Client: The target is 7,8-dihydroneopterin aldolase from Peptostreptococcus, and the binder is an 86-residue minibinder.
Target sequence: MDKLILKSCKFYGYHGSAENERMFGQSFIVDVELYLDTRLAGETDLVSDAVDYGRVYDIIEDHVENESFSLIESLAEKISSNVLEEFAIVNGILVRIKKPQSKIMGKYDYVAIEIERFRE
Starting binder sequence, the first parent sequence: MSEREERIRERVRRIFERLREEYGGLDPEDILAAALQEAQTIDDVEDLVLLQREVKREAKAQGAEGVVEVMEALNEAFQRFIERNR

The two are predicted to dock like this:
């Protein structure tokens, strides 16, 4: 299946169940994979036949930086639903969100959620 | 906007004016140093939260680079302060 990939998008946001996370924030690394048929854009060479990945990036940035959820699962759901709503050509999306600042235990590099959602 | 928020916003506006005038730009290291210097006169956690958020807002509004890294460094510094004074 053809994909458009935005990899390692880094933002500063205020998500988390701990008060300190909501108050002072932390960085989040977001990956998305958009599932679509890319043949038309490849044949026409027209920008209008492709997904505007700059707009996709702006949607992700807005949700990560301008909202505050207790759970990164909720953030991932919001990103997936809004991208699917805005881009009709996209048949499905994978969203991965990493929290690289979990250092209390020292046992992990990061905690992450990864979801996959398809158009209904 | 609250009077508290307006006061902090004004302090941050002055930081960015000084950075442009004295340093000719908005390098992330200069933003970080100026924000940390301003924080030295703040002992209220709520005001530190506002300072941090306003620095982010202003830096992004002015197109500064390295904003995420500045915020990470500010967060680390504020966490160490909170831990020592808990």
């Amino acid at each position: 299946m053809d994909k458009l990939i935005l990899k390692s998008c880094k933002f500063y946001g205020y998500h988390g169940s701990a008060e300190n996370e909501r108050m002072f924030g932390q960085s989040f690394i977001v990956d998305v994979e958009l599932y679509l048929d890319t043949r038309l854009a490849g044949e026409t060479d027209l920008v209008s036949d492709a997904v505007d990945y700059g707009r996709v990036y702006d949607i992700i940035e807005d949700h990560v930086e301008n909202e505050s959820f207790s759970l990164i699962e909720s953030l991932a759901e919001k990103i997936s639903s809004n991208v699917l709503e805005e881009f009709a050509i996209v048949n499905g999306i994978l969203v991965r969100i990493k929290k690289p600042q979990s250092k209390i235990m020292g046992k992990y590099d990061y905690v992450a959620i990864e979801i996959e959602r398809f158009r209904e | 906007m609250s009077e508290r928020e307006e006061r902090i916003r004004e302090r941050v506006r002055r930081i960015f004016e000084r950075l442009r005038e004295e340093y000719g730009g908005l390098d992330p290291e200069d933003i970080l140093a100026a924000a940390l210097q301003e924080a030295q006169t703040i002992d209220d956690v709520e005001d530190l939260v506002l300072l941090q958020r306003e620095v982010k807002r202003e830096a992004k509004a002015q197109g500064a680079e390295g904003v995420v890294e500045v915020m990470e460094a500010l967060n680390e510094a504020f966490q160490r302060f909170i831990e020592r004074n808990r």

Consultant: Every structure and effect here is computed; nothing is measured in a lab, and each effect is called from a structure prediction model's score for the interface.

Client: How does R53Q, on binder helix 3, change affinity for the target?

Consultant: It probably lowers it. In the parent sequence, binder Arg53 packs against target Tyr14 and hydrogen-bonds to the backbone of target Arg22. Gln53 keeps the Tyr14 contact and moves its hydrogen bond to the backbone of target Met23. One polar interaction replaces another, so the contacts don't really explain the predicted loss. The parent sequence stays as it is.

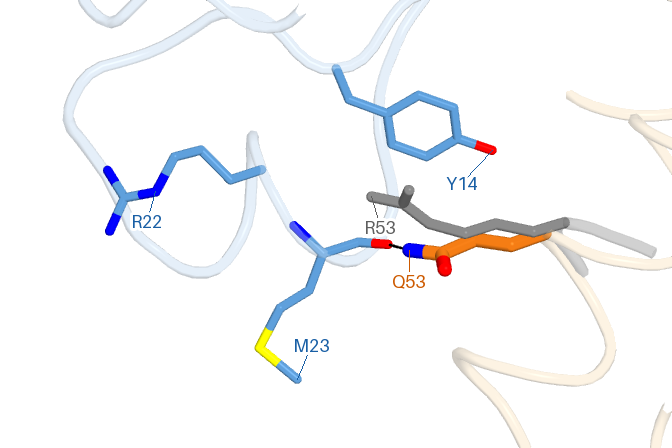
Close-up of R53Q, with the old side chain in gray, the new one in orange and target residues Tyr14, Arg22 and Met23 in blue. Only one of the repeated predictions is pictured each time, with dashes for its possible hydrogen bonds; the text follows the consensus of the predictions, so the two can differ.

Client: The next candidate pairs two replacements, V49S on helix 3 and R80E on helix 4. Tell me if V49S plus R80E compromises binding.

Consultant: It doesn't; the pair is predicted to strengthen it. Val49 packs on target Met23 and Phe24. Ser49 keeps both contacts and adds a hydrogen bond to the backbone of Met23, while nearby binder Leu48 now packs on Phe24 too. Residue 80 has no steady target contact before or after. The new contacts all lie around position 49, but the replacements are made together, so neither can be credited alone. Both carry forward in the new parent sequence.

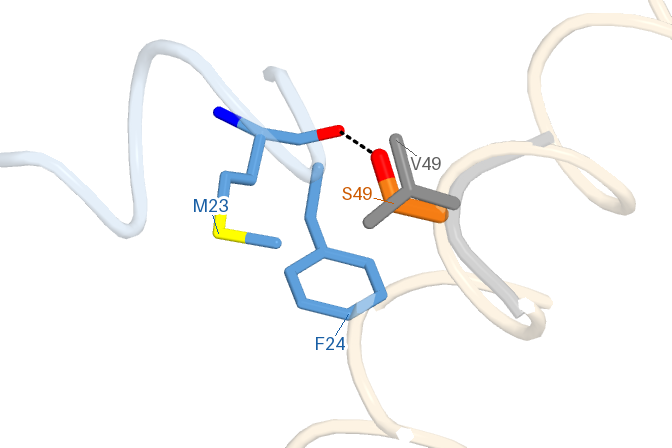
Close-up of V49S beside target residues Met23 and Phe24.

Client: Characterise the binding outcome of Q52N, also on helix 3.

Consultant: Severely impaired binding, by prediction. Gln52 hydrogen-bonds to target Tyr12 and Tyr14 and to the backbone of target Phe24, and also packs on Phe24. Asn52 has the same amide on a shorter side chain, and here it keeps only a faint touch on Phe24. Binder Lys56 also loses its hydrogen bond to the Tyr12 backbone and its salt bridge with target Glu65. A likely reason is reach: the shorter residue falls short of its partners in this setting. Gln52 stays.

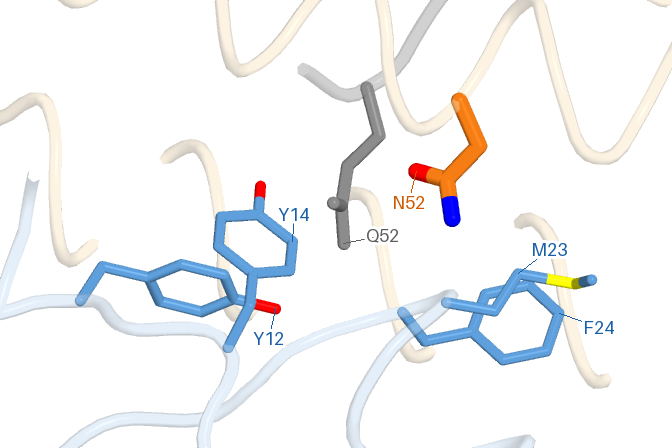
Close-up of Q52N with target residues Tyr12, Tyr14, Met23 and Phe24.

Client: Predict the direction in which V68P, on helix 4, shifts affinity for the target.

Consultant: Downward; affinity likely drops. Val68 packs on target Lys10 and Phe11, whereas Pro68 reaches only Lys10. Binder Glu69 gains a salt bridge with Lys10, but Lys56 loses its own with Glu65. Proline fits poorly within a helix, which may contribute to the loss. Val68 is kept.

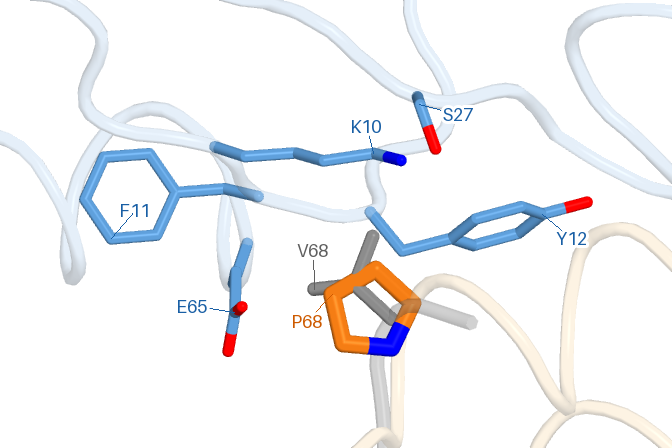
Close-up of V68P with target residues Lys10, Phe11, Tyr12, Ser27 and Glu65.

Client: Now a candidate with K60R on helix 3 and F78D on helix 4. Is this double variant predicted to strengthen or weaken binding to the target?

Consultant: Predicted to weaken it, by a wide margin. Lys60 forms salt bridges with target Glu61 and Glu65, and Phe78 packs on target Phe24. With both replaced, the model no longer places the binder reliably, so there are no new contacts to read. Arginine keeps the positive charge, while F78D puts a charge where an aromatic ring met Phe24. That makes F78D the likelier culprit, but the two are never separated. Neither is carried forward.

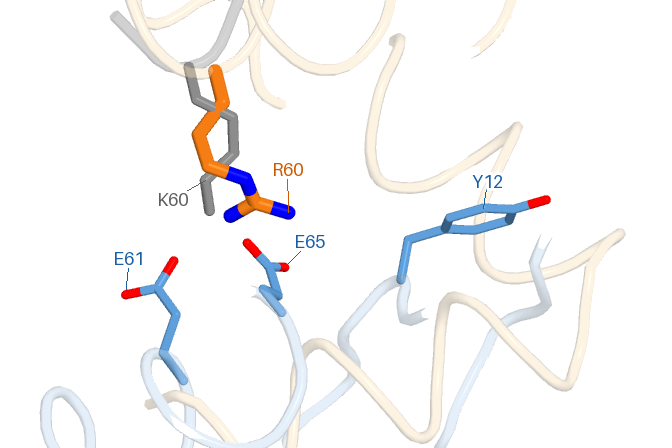
Close-up of K60R, laid onto the earlier design's pose, with target residues Tyr12, Glu61 and Glu65.

Client: How does M71L, on helix 4, change affinity for the target?

Consultant: It probably lowers it. Met71 packs on target Tyr12, and so does Leu71. The differences are around it: binder Gln52 and Val68 now touch Tyr12, but Gln52 leaves Phe24, and Lys56 loses both its packing on Tyr12 and its salt bridge with Glu65. Leucine is just as greasy but differently shaped, so the neighbors may be settling less well around it. Met71 remains.

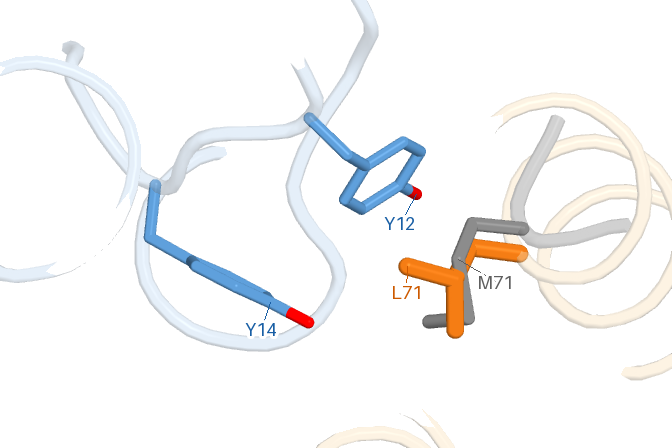
Close-up of M71L with target residues Tyr12 and Tyr14.

Client: Tell me if L48F, on helix 3, compromises binding.

Consultant: Yes, binding is badly compromised in the prediction. Leu48 packs on target Phe24, but Phe48 hardly meets it. Elsewhere, binder Gln79 loses its hydrogen bond to target Asn20, and Ile82 loses its packing on Phe24. The larger ring may be too bulky for this spot. Leu48 stays in the parent sequence.

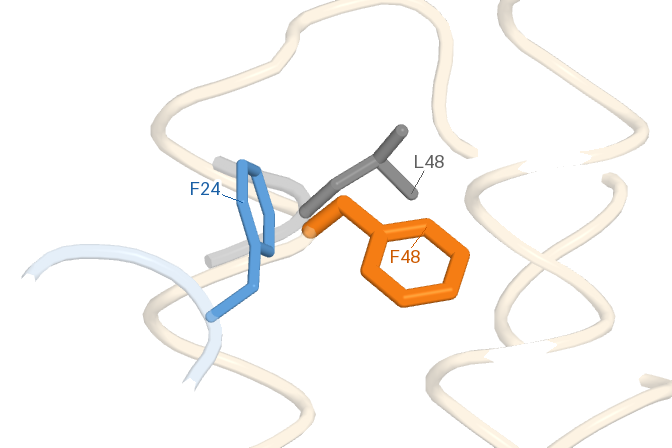
Close-up of L48F with target residue Phe24.

Client: Characterise the binding outcome of V45W, one turn earlier on the same helix.

Consultant: Unchanged binding, as far as the prediction can tell. Val45 packs on target Phe24; Trp45 does too, and adds target Met23. The extra hydrophobic contact brings no predicted gain, and the contacts don't show why. The parent sequence keeps Val45.

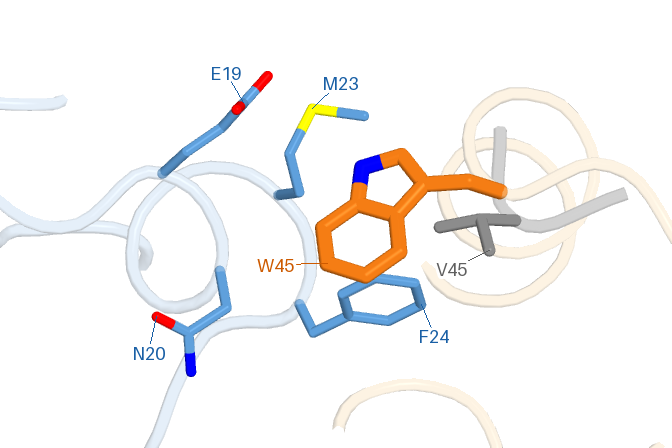
Close-up of V45W with target residues Glu19, Asn20, Met23 and Phe24.

Client: Predict the direction in which N75A, on helix 4, shifts affinity for the target.

Consultant: Downward; affinity likely drops. The side chain of Asn75 hydrogen-bonds to the backbone of target Gly25. Ala75 cannot, and makes only marginal contact with target Tyr12 and Phe24. Binder Val68 gains packing on Tyr12 as Lys56 loses it. The missing hydrogen bond is the plainest explanation. Asn75 is retained.

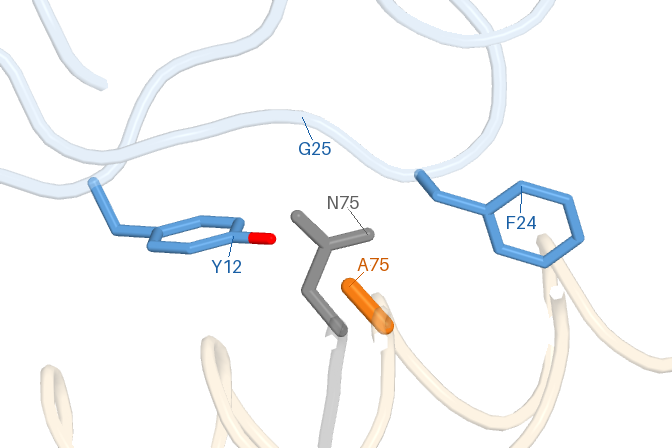
Close-up of N75A with target residues Tyr12, Phe24 and Gly25.

Client: Is the K56F variant, on helix 3, predicted to strengthen or weaken binding to the target?

Consultant: Predicted to strengthen it. Lys56 hydrogen-bonds to the backbone of target Tyr12 and Glu65, packs on both residues and forms a salt bridge with Glu65. Phe56 gives up all the polar contacts but packs on Tyr12, Tyr14 and Glu65, and binder Val68 joins in on Tyr12. An aromatic ring probably suits the two tyrosines better than a flexible charged chain does. Phe56 enters the new parent sequence.

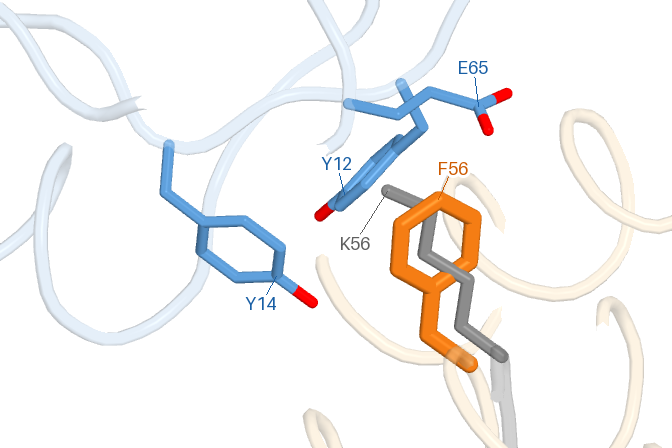
Close-up of K56F with target residues Tyr12, Tyr14 and Glu65.

Client: Back to position 49. How does S49A change affinity for the target?

Consultant: It probably leaves it unchanged. Ser49 hydrogen-bonds to the Met23 backbone and packs on target Met23 and Phe24. Ala49 loses the hydrogen bond but keeps the packing. That suggests the hydroxyl adds little here, and that a small side chain is enough. Ser49 stays.

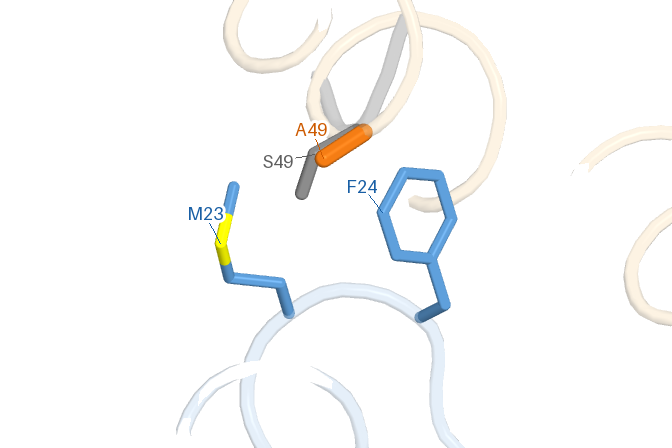
Close-up of S49A with target residues Met23 and Phe24.

Client: Tell me if R53V compromises binding.

Consultant: No, binding is predicted to stay intact. Val53 still packs on target Tyr14 but loses Arg53's hydrogen bond to the Arg22 backbone. That bond therefore seems dispensable in this parent sequence. R53Q is predicted to be worse in the starting sequence, but the surroundings differ, so the two aren't directly comparable. Arg53 is kept.

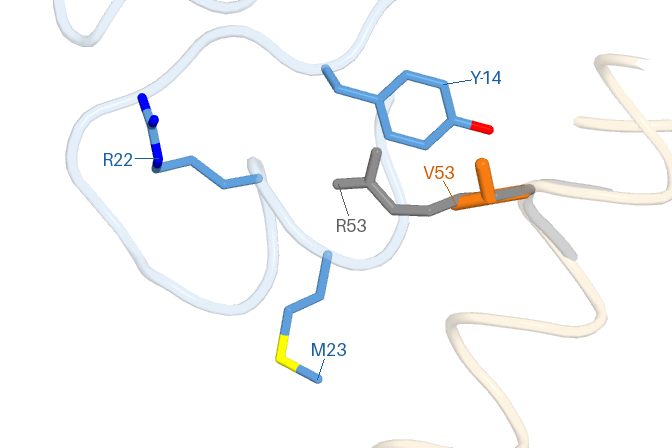
Close-up of R53V with target residues Tyr14, Arg22 and Met23.

Client: Characterise the binding outcome of F56Y, which adds a hydroxyl to the ring at position 56.

Consultant: Impaired binding, by prediction. Tyr56 gains hydrogen bonds to the Tyr12 backbone and to Glu65, and still packs on both residues, but it loses Phe56's contact with target Tyr14. Binder Lys60 also stops packing on Glu65. The polar hydroxyl may disturb a fit that the plain ring makes well. Phe56 remains.

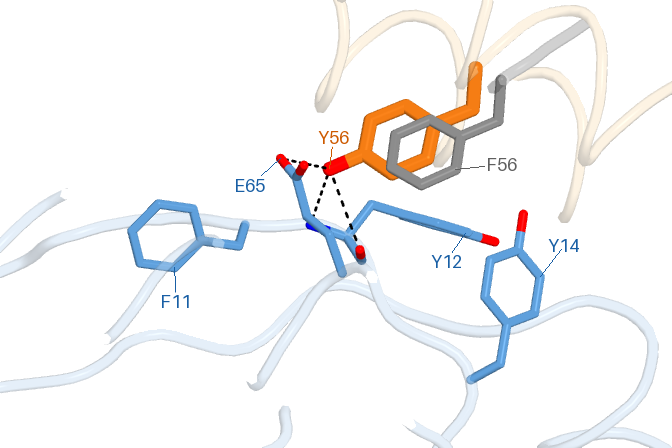
Close-up of F56Y with target residues Phe11, Tyr12, Tyr14 and Glu65.

Client: Predict the direction in which K60Y shifts affinity for the target.

Consultant: Sharply downward; affinity likely drops a lot. Lys60 forms salt bridges with target Glu61 and Glu65 and packs on Glu65. Tyr60 keeps only the packing, and binder Gln79 loses its hydrogen bond to target Asn20. Removing a positive charge that faces two acidic residues is the likely cause. Lys60 stays.

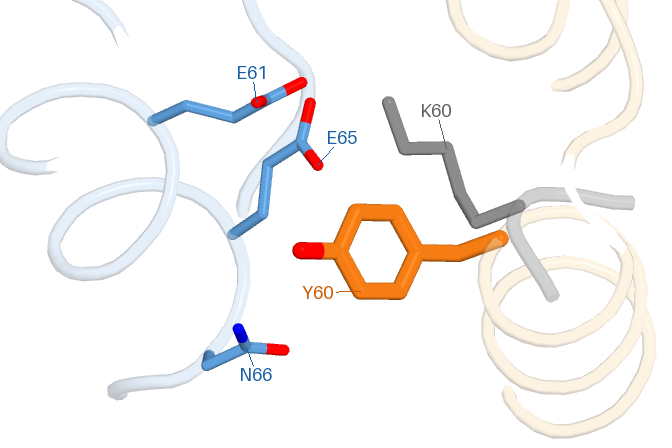
Close-up of K60Y with target residues Glu61, Glu65 and Asn66.

Client: Is the E83K variant, near the end of helix 4, predicted to strengthen or weaken binding to the target?

Consultant: Neither; predicted binding stays about the same. Glu83 has no steady contact with the target, and nor does Lys83, so even a reversal of charge has little to act on. Glu83 is kept.

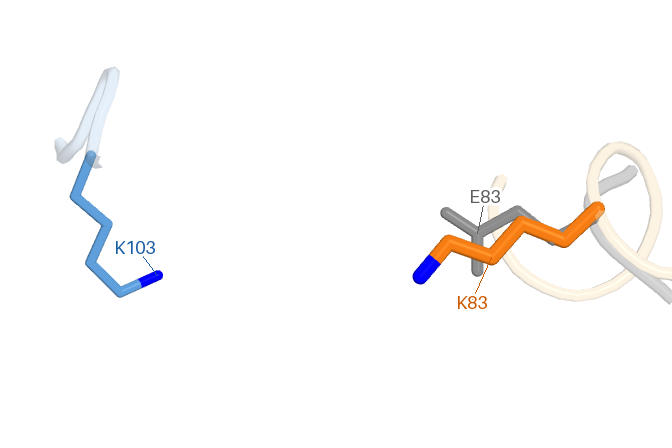
Close-up of E83K with target residue Lys103.

Client: Q52N again, this time with Phe56 in the parent sequence. How does it change affinity for the target?

Consultant: It probably raises it, the reverse of its effect beside Lys56. Asn52 now keeps the hydrogen bonds to target Tyr14 and the Phe24 backbone, and still packs on Phe24; only Gln52's bond to Tyr12 goes. Binder Glu76 also gains a salt bridge with target Lys103. Phe56 is the only difference between the two parent sequences, so the effect of Asn52 appears to depend on it. Asn52 carries forward.

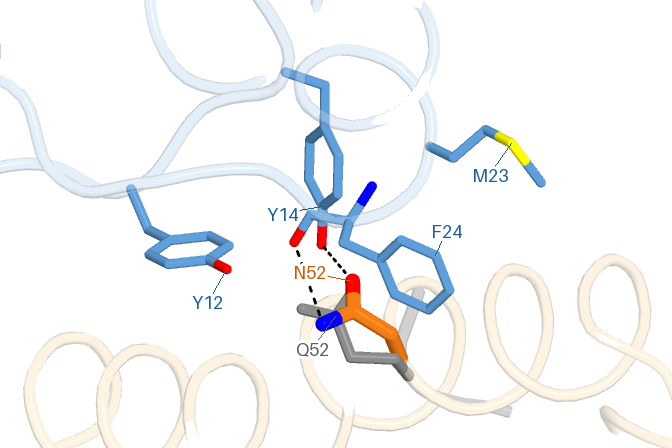
Close-up of Q52N, beside Phe56, with target residues Tyr12, Tyr14, Met23 and Phe24.

Client: And F56Y once more, now beside Asn52. Tell me if it compromises binding.

Consultant: Yes, binding is heavily compromised in the prediction, more clearly than before. Tyr56 again gains hydrogen bonds to the Tyr12 backbone and Glu65, and again loses Tyr14. The same inference holds: this spot favors a plain ring, and the added polar bonds don't make up for the change. Phe56 stays.

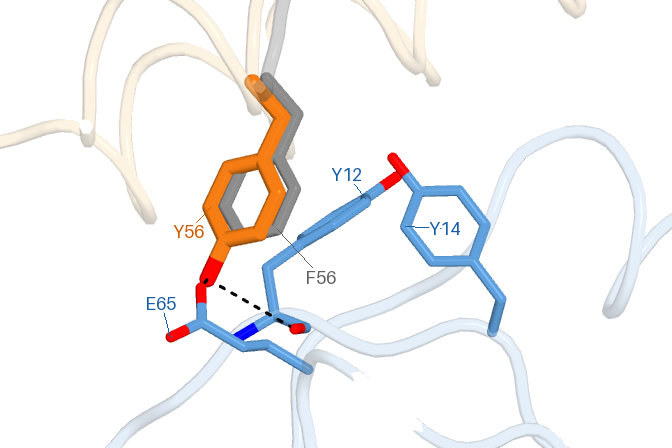
Close-up of F56Y, beside Asn52, with target residues Tyr12, Tyr14 and Glu65.

Client: Which design is best overall?

Consultant: The parent sequence that now stands, carrying V49S, R80E, K56F and Q52N. It is predicted to bind far better than the starting sequence, and its modelled interface is confident, though whether it really binds is unknown.
Final binder sequence: MSEREERIRERVRRIFERLREEYGGLDPEDILAAALQEAQTIDDVEDLSLLNREVFREAKAQGAEGVVEVMEALNEAFQEFIERNR

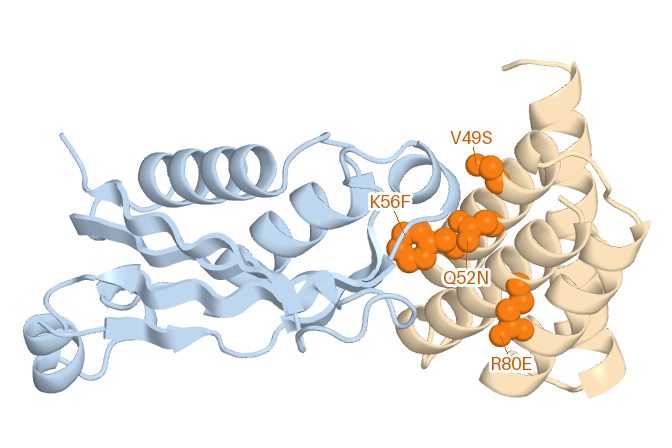
The whole final complex, with the target in pale blue, the binder in pale orange and the side chains that differ from the start as orange spheres.

Client: What does this target want from a binder?

Consultant: The predictions favor two neighboring helices with a greasy core and polar contacts around it. Target Phe24 is the hub, met by Val45, Leu48, Ser49, Asn52, Asn75, Phe78 and Ile82. Leucine is preferred to phenylalanine at 48, a small residue is enough at 49, and tryptophan gains nothing at 45.

Position 56 wants a plain aromatic ring against Tyr12 and Tyr14; lysine is predicted to be weaker there, and tyrosine loses ground both times. Methionine at 71 and valine at 68 suit the Tyr12 and Lys10–Phe11 surfaces better than the leucine and proline tried.

Among polar positions, Lys60 should keep its positive charge facing Glu61 and Glu65, and Asn75 its bond to the Gly25 backbone. Glu72, never varied, pairs with Lys10. Position 53 is less settled: valine is tolerated in a later parent sequence, glutamine is not in the first.

The predictions advise against a bulkier ring at 48, loss of charge at 60 and proline at 68. An acidic residue at 78 is suspect, though tested only alongside K60R. Position 52 should be chosen together with 56: asparagine is favored beside phenylalanine, but not beside lysine.